The binder covers a surface of a DUF1934 domain-containing protein from Veillonellaceae, possibly one domain of a larger chain, where strands rich in hydrophobic and aromatic side chains meet loops bearing acidic ones. It is a nanobody (VHH) of 113 residues, numbered sequentially rather than by an antibody scheme.

Target sequence: MLKPVVVKIHSIQQDEIGKKTEFELVSTGTAHVQGDTQYIRYDERMMSEMDGVNTLVKVFPDQSISLVRTGKIHQHHDFRKGQEEDSIYALEDGDFQLHTKVYECQVDMQDGIGTIHLEYNLSLEGMFYNYTKLTITVQEDRA

Starting nanobody: EVQLVESGGGVVQPGGSLRLSCVASRIPYSFGLIAWYRQTPGNQRDWLATIGASGVSRYADSVKGRFTVSRDNAKNTVYLQMNSLRPEDTALYYCRDIINLYWGQGTLVTVSS

At the start, the binder's CDR1 and CDR2 lean on target Met127, while CDR3 lies against target Tyr89, Leu91 and Phe96 and forms a salt bridge to Asp93. Every structure and effect described here comes from a computational prediction of the interface, and none is measured.

## Mutant 1: S54F

Binder Ser54, in CDR2, only grazes target Glu16 and Ile17. With phenylalanine there, the mutant underperforms the starting design in silico. It has no reliable pose, so contacts cannot explain the result, though a large ring may be hard to fit beside this target loop.

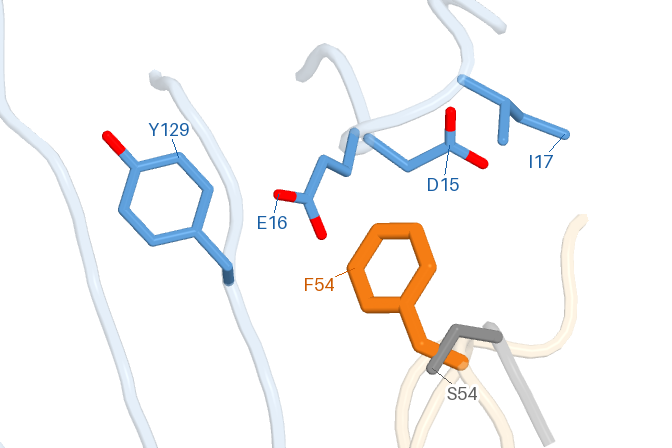
S54F near target Asp15, Glu16 and Ile17, with the old side chain gray, the new one orange and target residues blue. The close-ups each come from a single predicted structure, whose polar contacts are dashed; a bond that most other predictions lack is treated as absent in the text.

## Mutant 2: N100L

In CDR3, Asn100 brushes target Met50. Changing it to leucine leaves predicted binding about level. The leucine finds no consistent partner, so its hydrophobic surface probably has nothing to bury against. The starting design stays as the working design.

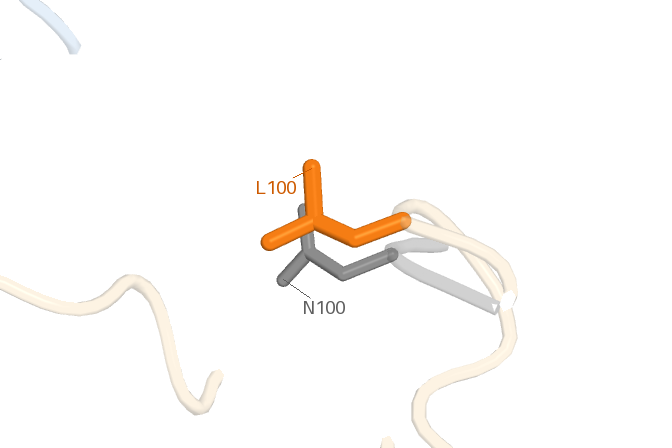
N100L, with no target residue close enough to draw.

## Mutant 3: S30T

Ser30 of CDR1 makes only glancing contact with target Asp15 and Thr21. The threonine mutant performs much like the working design in silico. Thr30 hydrogen-bonds to target Thr21, and binder Tyr102 picks up target Met50, but these additions apparently count for little, and serine stays.

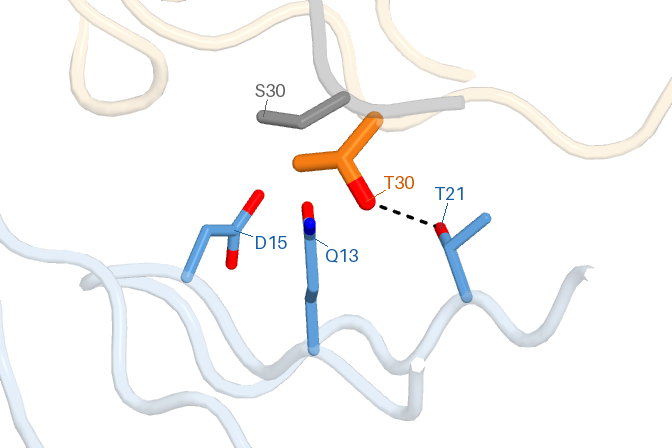
S30T beside target Gln13, Asp15 and Thr21.

## Mutant 4: L101I

Leu101, in CDR3, rests against target Met50, Ile73, Tyr89 and Leu91. Its isomer isoleucine gives a comparable predicted binder. The pose shifts and Ile101 keeps only Tyr89, which suggests that leucine's broad hydrophobic contact is not essential. The edit is not kept.

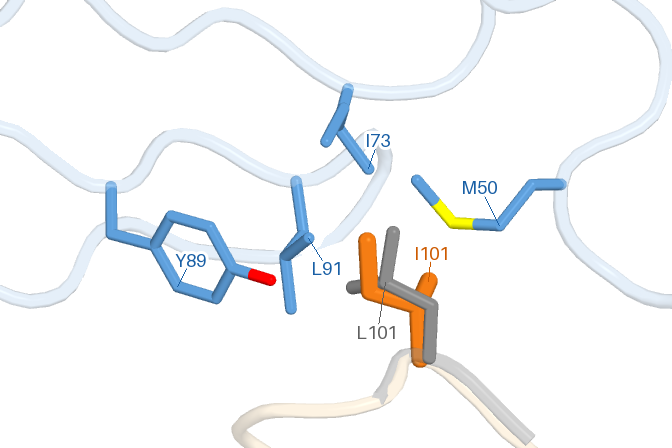
L101I among target Met50, Ile73, Tyr89 and Leu91.

## Mutant 5: L101R

Arginine now replaces Leu101 at the same hydrophobic patch. Again the mutant ties with the working design in silico. Arg101 lies on target Tyr89 and hydrogen-bonds to the backbone of Ala90. Binder Arg96 gains a salt bridge to target Glu92 and binder Pro28 meets target Phe23, while binder Ala53 leaves target Ile17. Gains and losses may cancel, and leucine remains.

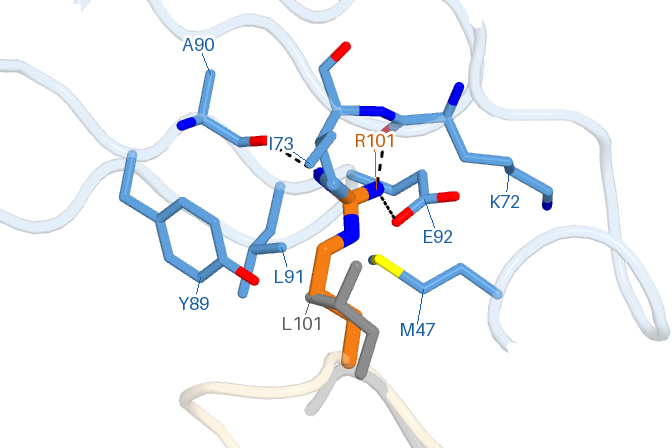
L101R near target Tyr89, Ala90, Leu91 and Glu92.

## Mutant 6: L101N

This edit exchanges Leu101, still on target Met50, Ile73, Tyr89 and Leu91, for a small polar amide. The mutant outperforms the working design in silico and takes its place. Asn101 keeps Leu91 and hydrogen-bonds to target Glu92 and the backbone of Lys72. The Arg96 bridge to Glu92 appears here too, but it brought no net gain with arginine, so the likelier cause is a short side chain that reaches polar partners at the patch's edge.

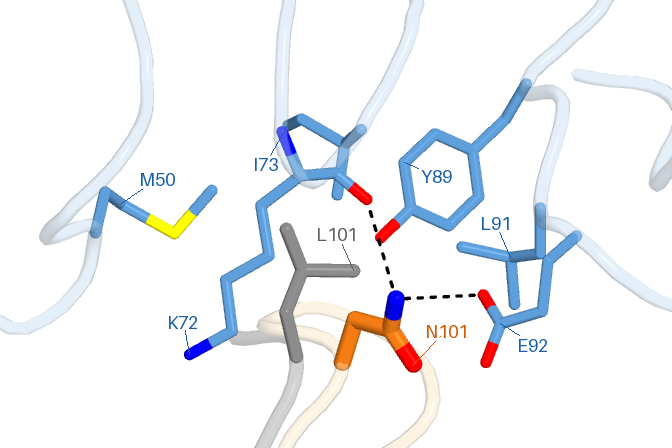
L101N near target Lys72, Tyr89, Leu91 and Glu92.

## Mutant 7: L33I

Leu33, in CDR1, sits on target Met127 and Phe128. Isoleucine makes a better predicted binder, and L33I joins L101N in the working design. The pose shifts, with Ile33 touching target Leu124, Met127 and Tyr129. Binder Ile98 also reaches Leu124 and binder Ser54 bonds to target Glu16, although Arg96 loses Glu92. Branching closer to the backbone may let isoleucine seat the binder more snugly on this hydrophobic stretch.

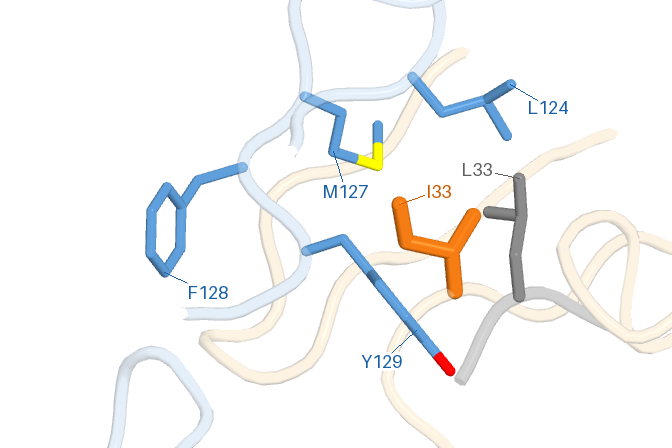
L33I against target Leu124, Met127, Phe128 and Tyr129.

## Mutant 8: Y29W

Tyr29 of CDR1 scarcely reaches target Thr21. With tryptophan in its place, the mutant outperforms the working design in silico, and the edit is carried forward. Trp29 nestles against target Met46 and Met47, whose flexible, sulfur-containing side chains suit a broad aromatic ring. That new packing probably accounts for the gain. Binder Ser30 also meets target Asn130, while binder Tyr102 leaves target Glu49.

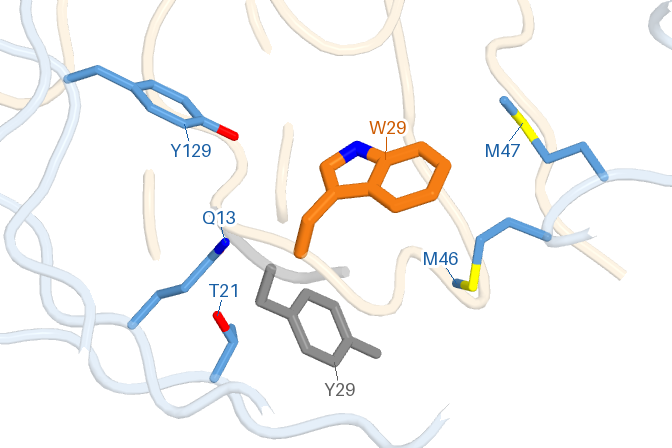
Y29W near target Thr21, Met46 and Met47, with the old binder laid onto the new pose.

## Mutant 9: I33L

Ile33, on target Leu124, Met127 and Tyr129, returns to leucine, now with Trp29 present. The result is a far poorer predicted binder, so isoleucine stays. Leu33 touches Phe128 instead of Tyr129. Some earlier contacts return, but binder Ser30 loses its hydrogen bonds to target Gln13 and Tyr129. The shape of residue 33 seems to govern how the rest of CDR1 lands.

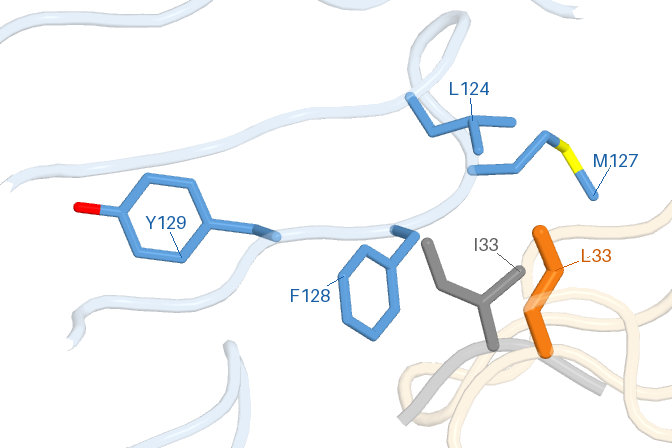
I33L against target Leu124, Met127, Phe128 and Tyr129.

## Mutant 10: S30G

By now Ser30 bonds through its backbone to target Gln13, Thr21 and Tyr129, and through its hydroxyl to Gln13 and Asn130. The glycine mutant underperforms in silico and is dropped. Gly30 merely skims Thr21. Even the backbone bonds vanish, perhaps because removing the side chain both deletes an anchor and loosens the loop.

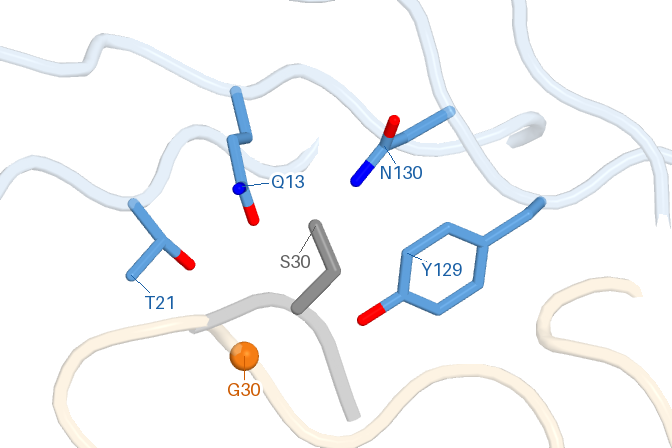
S30G among target Gln13, Thr21, Tyr129 and Asn130.

## Mutant 11: I33P

Proline replaces Ile33 in its seat on target Leu124, Met127 and Tyr129. This mutant is a poorer predicted binder than the working design, which stands. Pro33 holds Leu124 and Tyr129 but misses Met127, and binder Ala53 loses target Asp15. The compact ring probably fills only part of the space that isoleucine occupies.

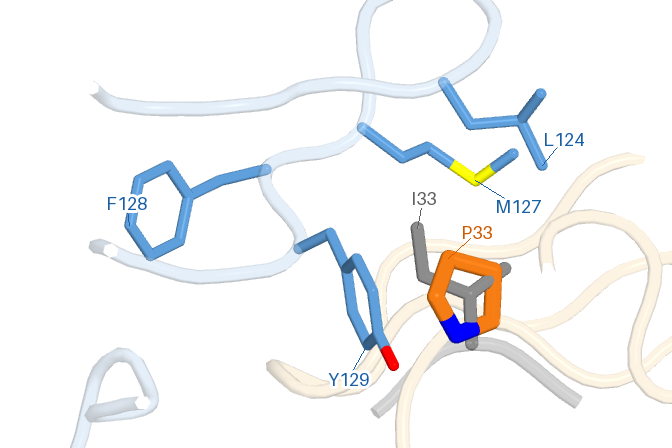
I33P beside target Leu124, Met127, Phe128 and Tyr129.

## Mutant 12: S54N

In the working design, Ser54 lies against target Glu16 and hydrogen-bonds to it. Asparagine underperforms by a wide margin in silico and is discarded. Asn54 contacts target Met127 and the backbone of Gly126 instead. New polar contacts form along CDR2, but binder Ile33 picks up target Phe128 and binder Ser30 loses its bonds to target Gln13 and Tyr129. The larger side chain may push the binder into an arrangement that unseats CDR1.

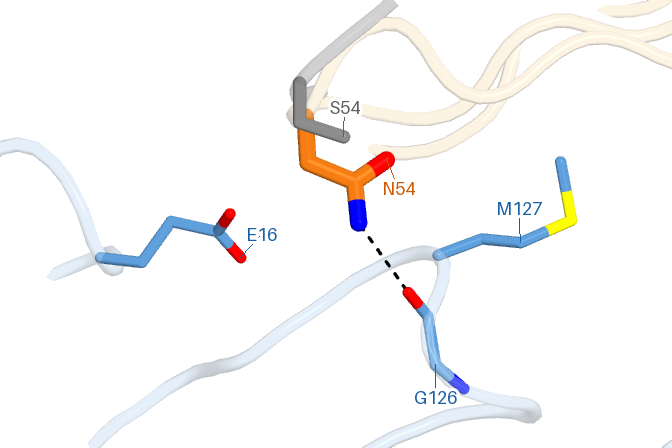
S54N near target Glu16, Gly126 and Met127, with the old binder laid onto the new pose.

## Mutant 13: S54G

Here Ser54 gives up the hydroxyl that bonds to target Glu16. Predicted binding is essentially unchanged, and serine is retained. Gly54 bonds to Glu16 through its backbone. Together with the phenylalanine and asparagine mutants, this suggests that small size matters more here than the hydroxyl.

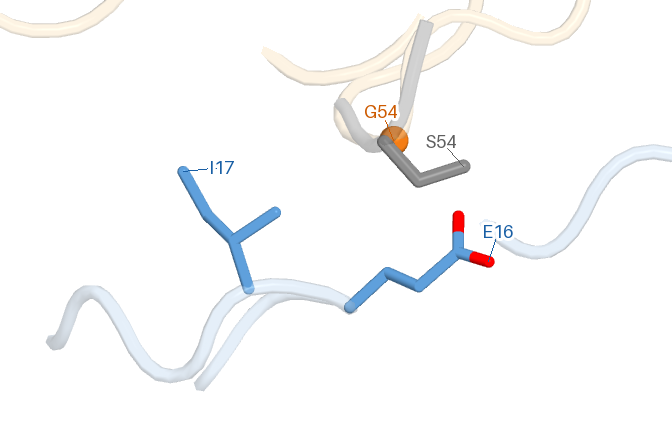
S54G beside target Glu16 and Ile17.

## Mutant 14: G52R

Gly52, in CDR2, makes faint contact with target Met127. Arginine yields a much poorer predicted binder and is not adopted. No dependable pose emerges, so the cause is uncertain. A long, charged side chain may simply have no room where the backbone runs close to the target.

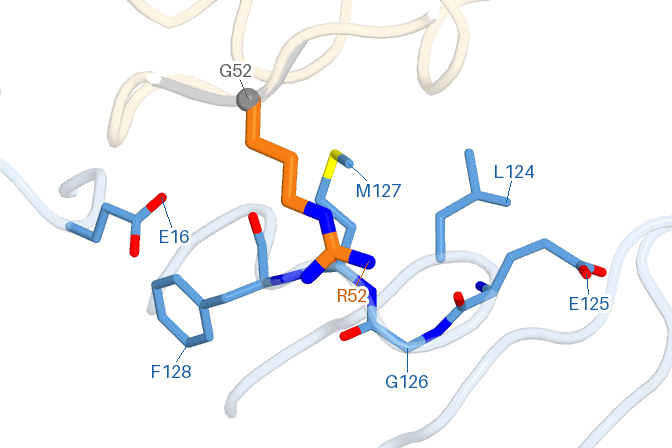
G52R near target Glu16, Glu125 and Met127, with the mutant laid onto the earlier design's pose.

## Mutant 15: I99M

Ile99 of CDR3 contacts target Leu124 and Tyr129, and its backbone bonds to Tyr89. In silico, the methionine mutant is on a par with the working design, which is kept. Met99 preserves those contacts and adds target Leu98, while binder Ser30 loses its packing on target Asn130. The site appears to accept either hydrophobic shape.

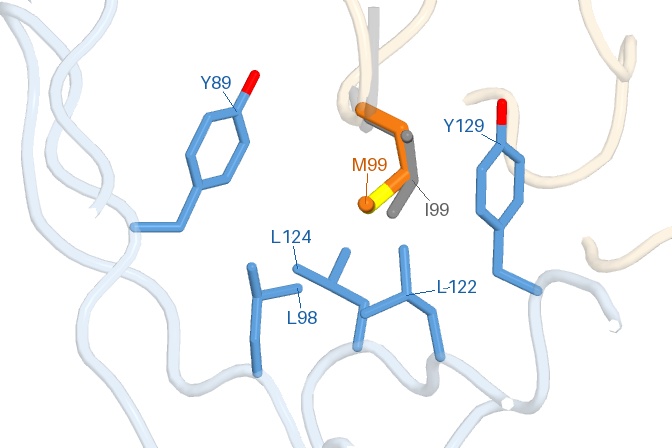
I99M among target Tyr89, Leu98, Leu124 and Tyr129.

## Mutant 16: I33A

Alanine trims Ile33, on target Leu124, Met127 and Tyr129, to a methyl group. The mutant underperforms heavily in silico, and isoleucine remains. Ala33 touches only Phe128, and binder Ser30 loses target Tyr129 and its side-chain bond to Gln13. As with leucine, trading Tyr129 for Phe128 accompanies a disrupted CDR1, which may explain why both fare worse than proline.

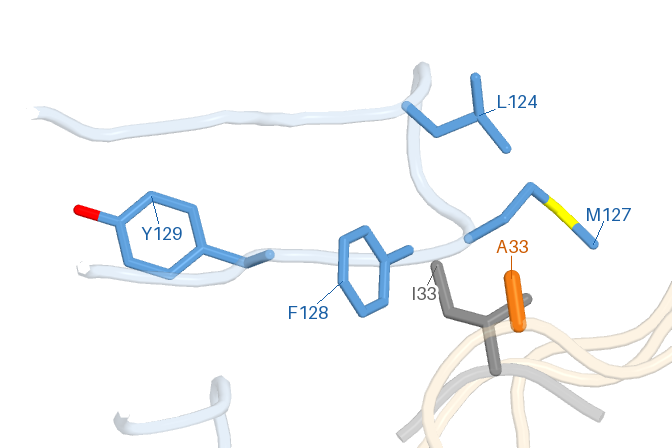
I33A beside target Leu124, Met127, Phe128 and Tyr129.

## The final design

The best design overall carries Y29W, L33I and L101N. It is a far better predicted binder than the start, and its interface is modelled with confidence.

Final nanobody: EVQLVESGGGVVQPGGSLRLSCVASRIPWSFGIIAWYRQTPGNQRDWLATIGASGVSRYADSVKGRFTVSRDNAKNTVYLQMNSLRPEDTALYYCRDIINNYWGQGTLVTVSS

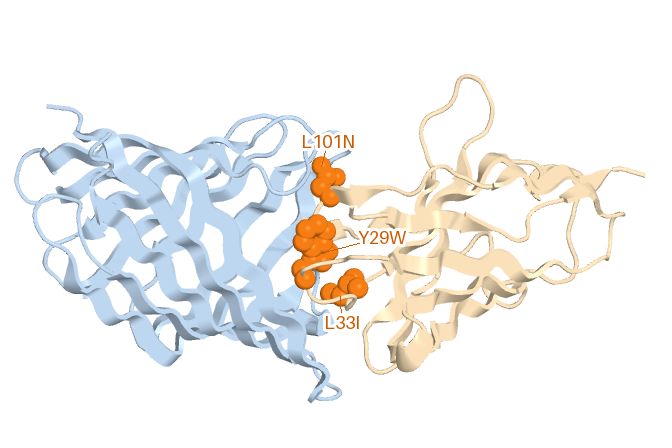
The final complex, with the target pale blue, the binder pale orange and the side chains that differ from the start as orange spheres.

## What the target wants

The predictions favor a closely fitted CDR1: a large aromatic at binder position 29 against target Met46 and Met47, a small hydroxyl side chain at 30 bonding to target Gln13 and Asn130, and isoleucine at 33 on target Leu124, Met127 and Tyr129.

In CDR3, they favor asparagine at 101, within reach of target Glu92, and accept isoleucine or methionine at 99. Binder Arg96 on target Asp93 and binder Ile98 on target Phe96 persist from start to finish, though neither is tested by an edit. In CDR2, the preference is for glycine at 52 and serine or glycine at 54, beside target Glu16.

The predictions argue against bulk at 52 or 54, glycine at 30, and leucine, proline or alanine at 33. Above all, they disfavor changes that pull binder Ser30 away from target Gln13 and Tyr129, even when new contacts appear elsewhere.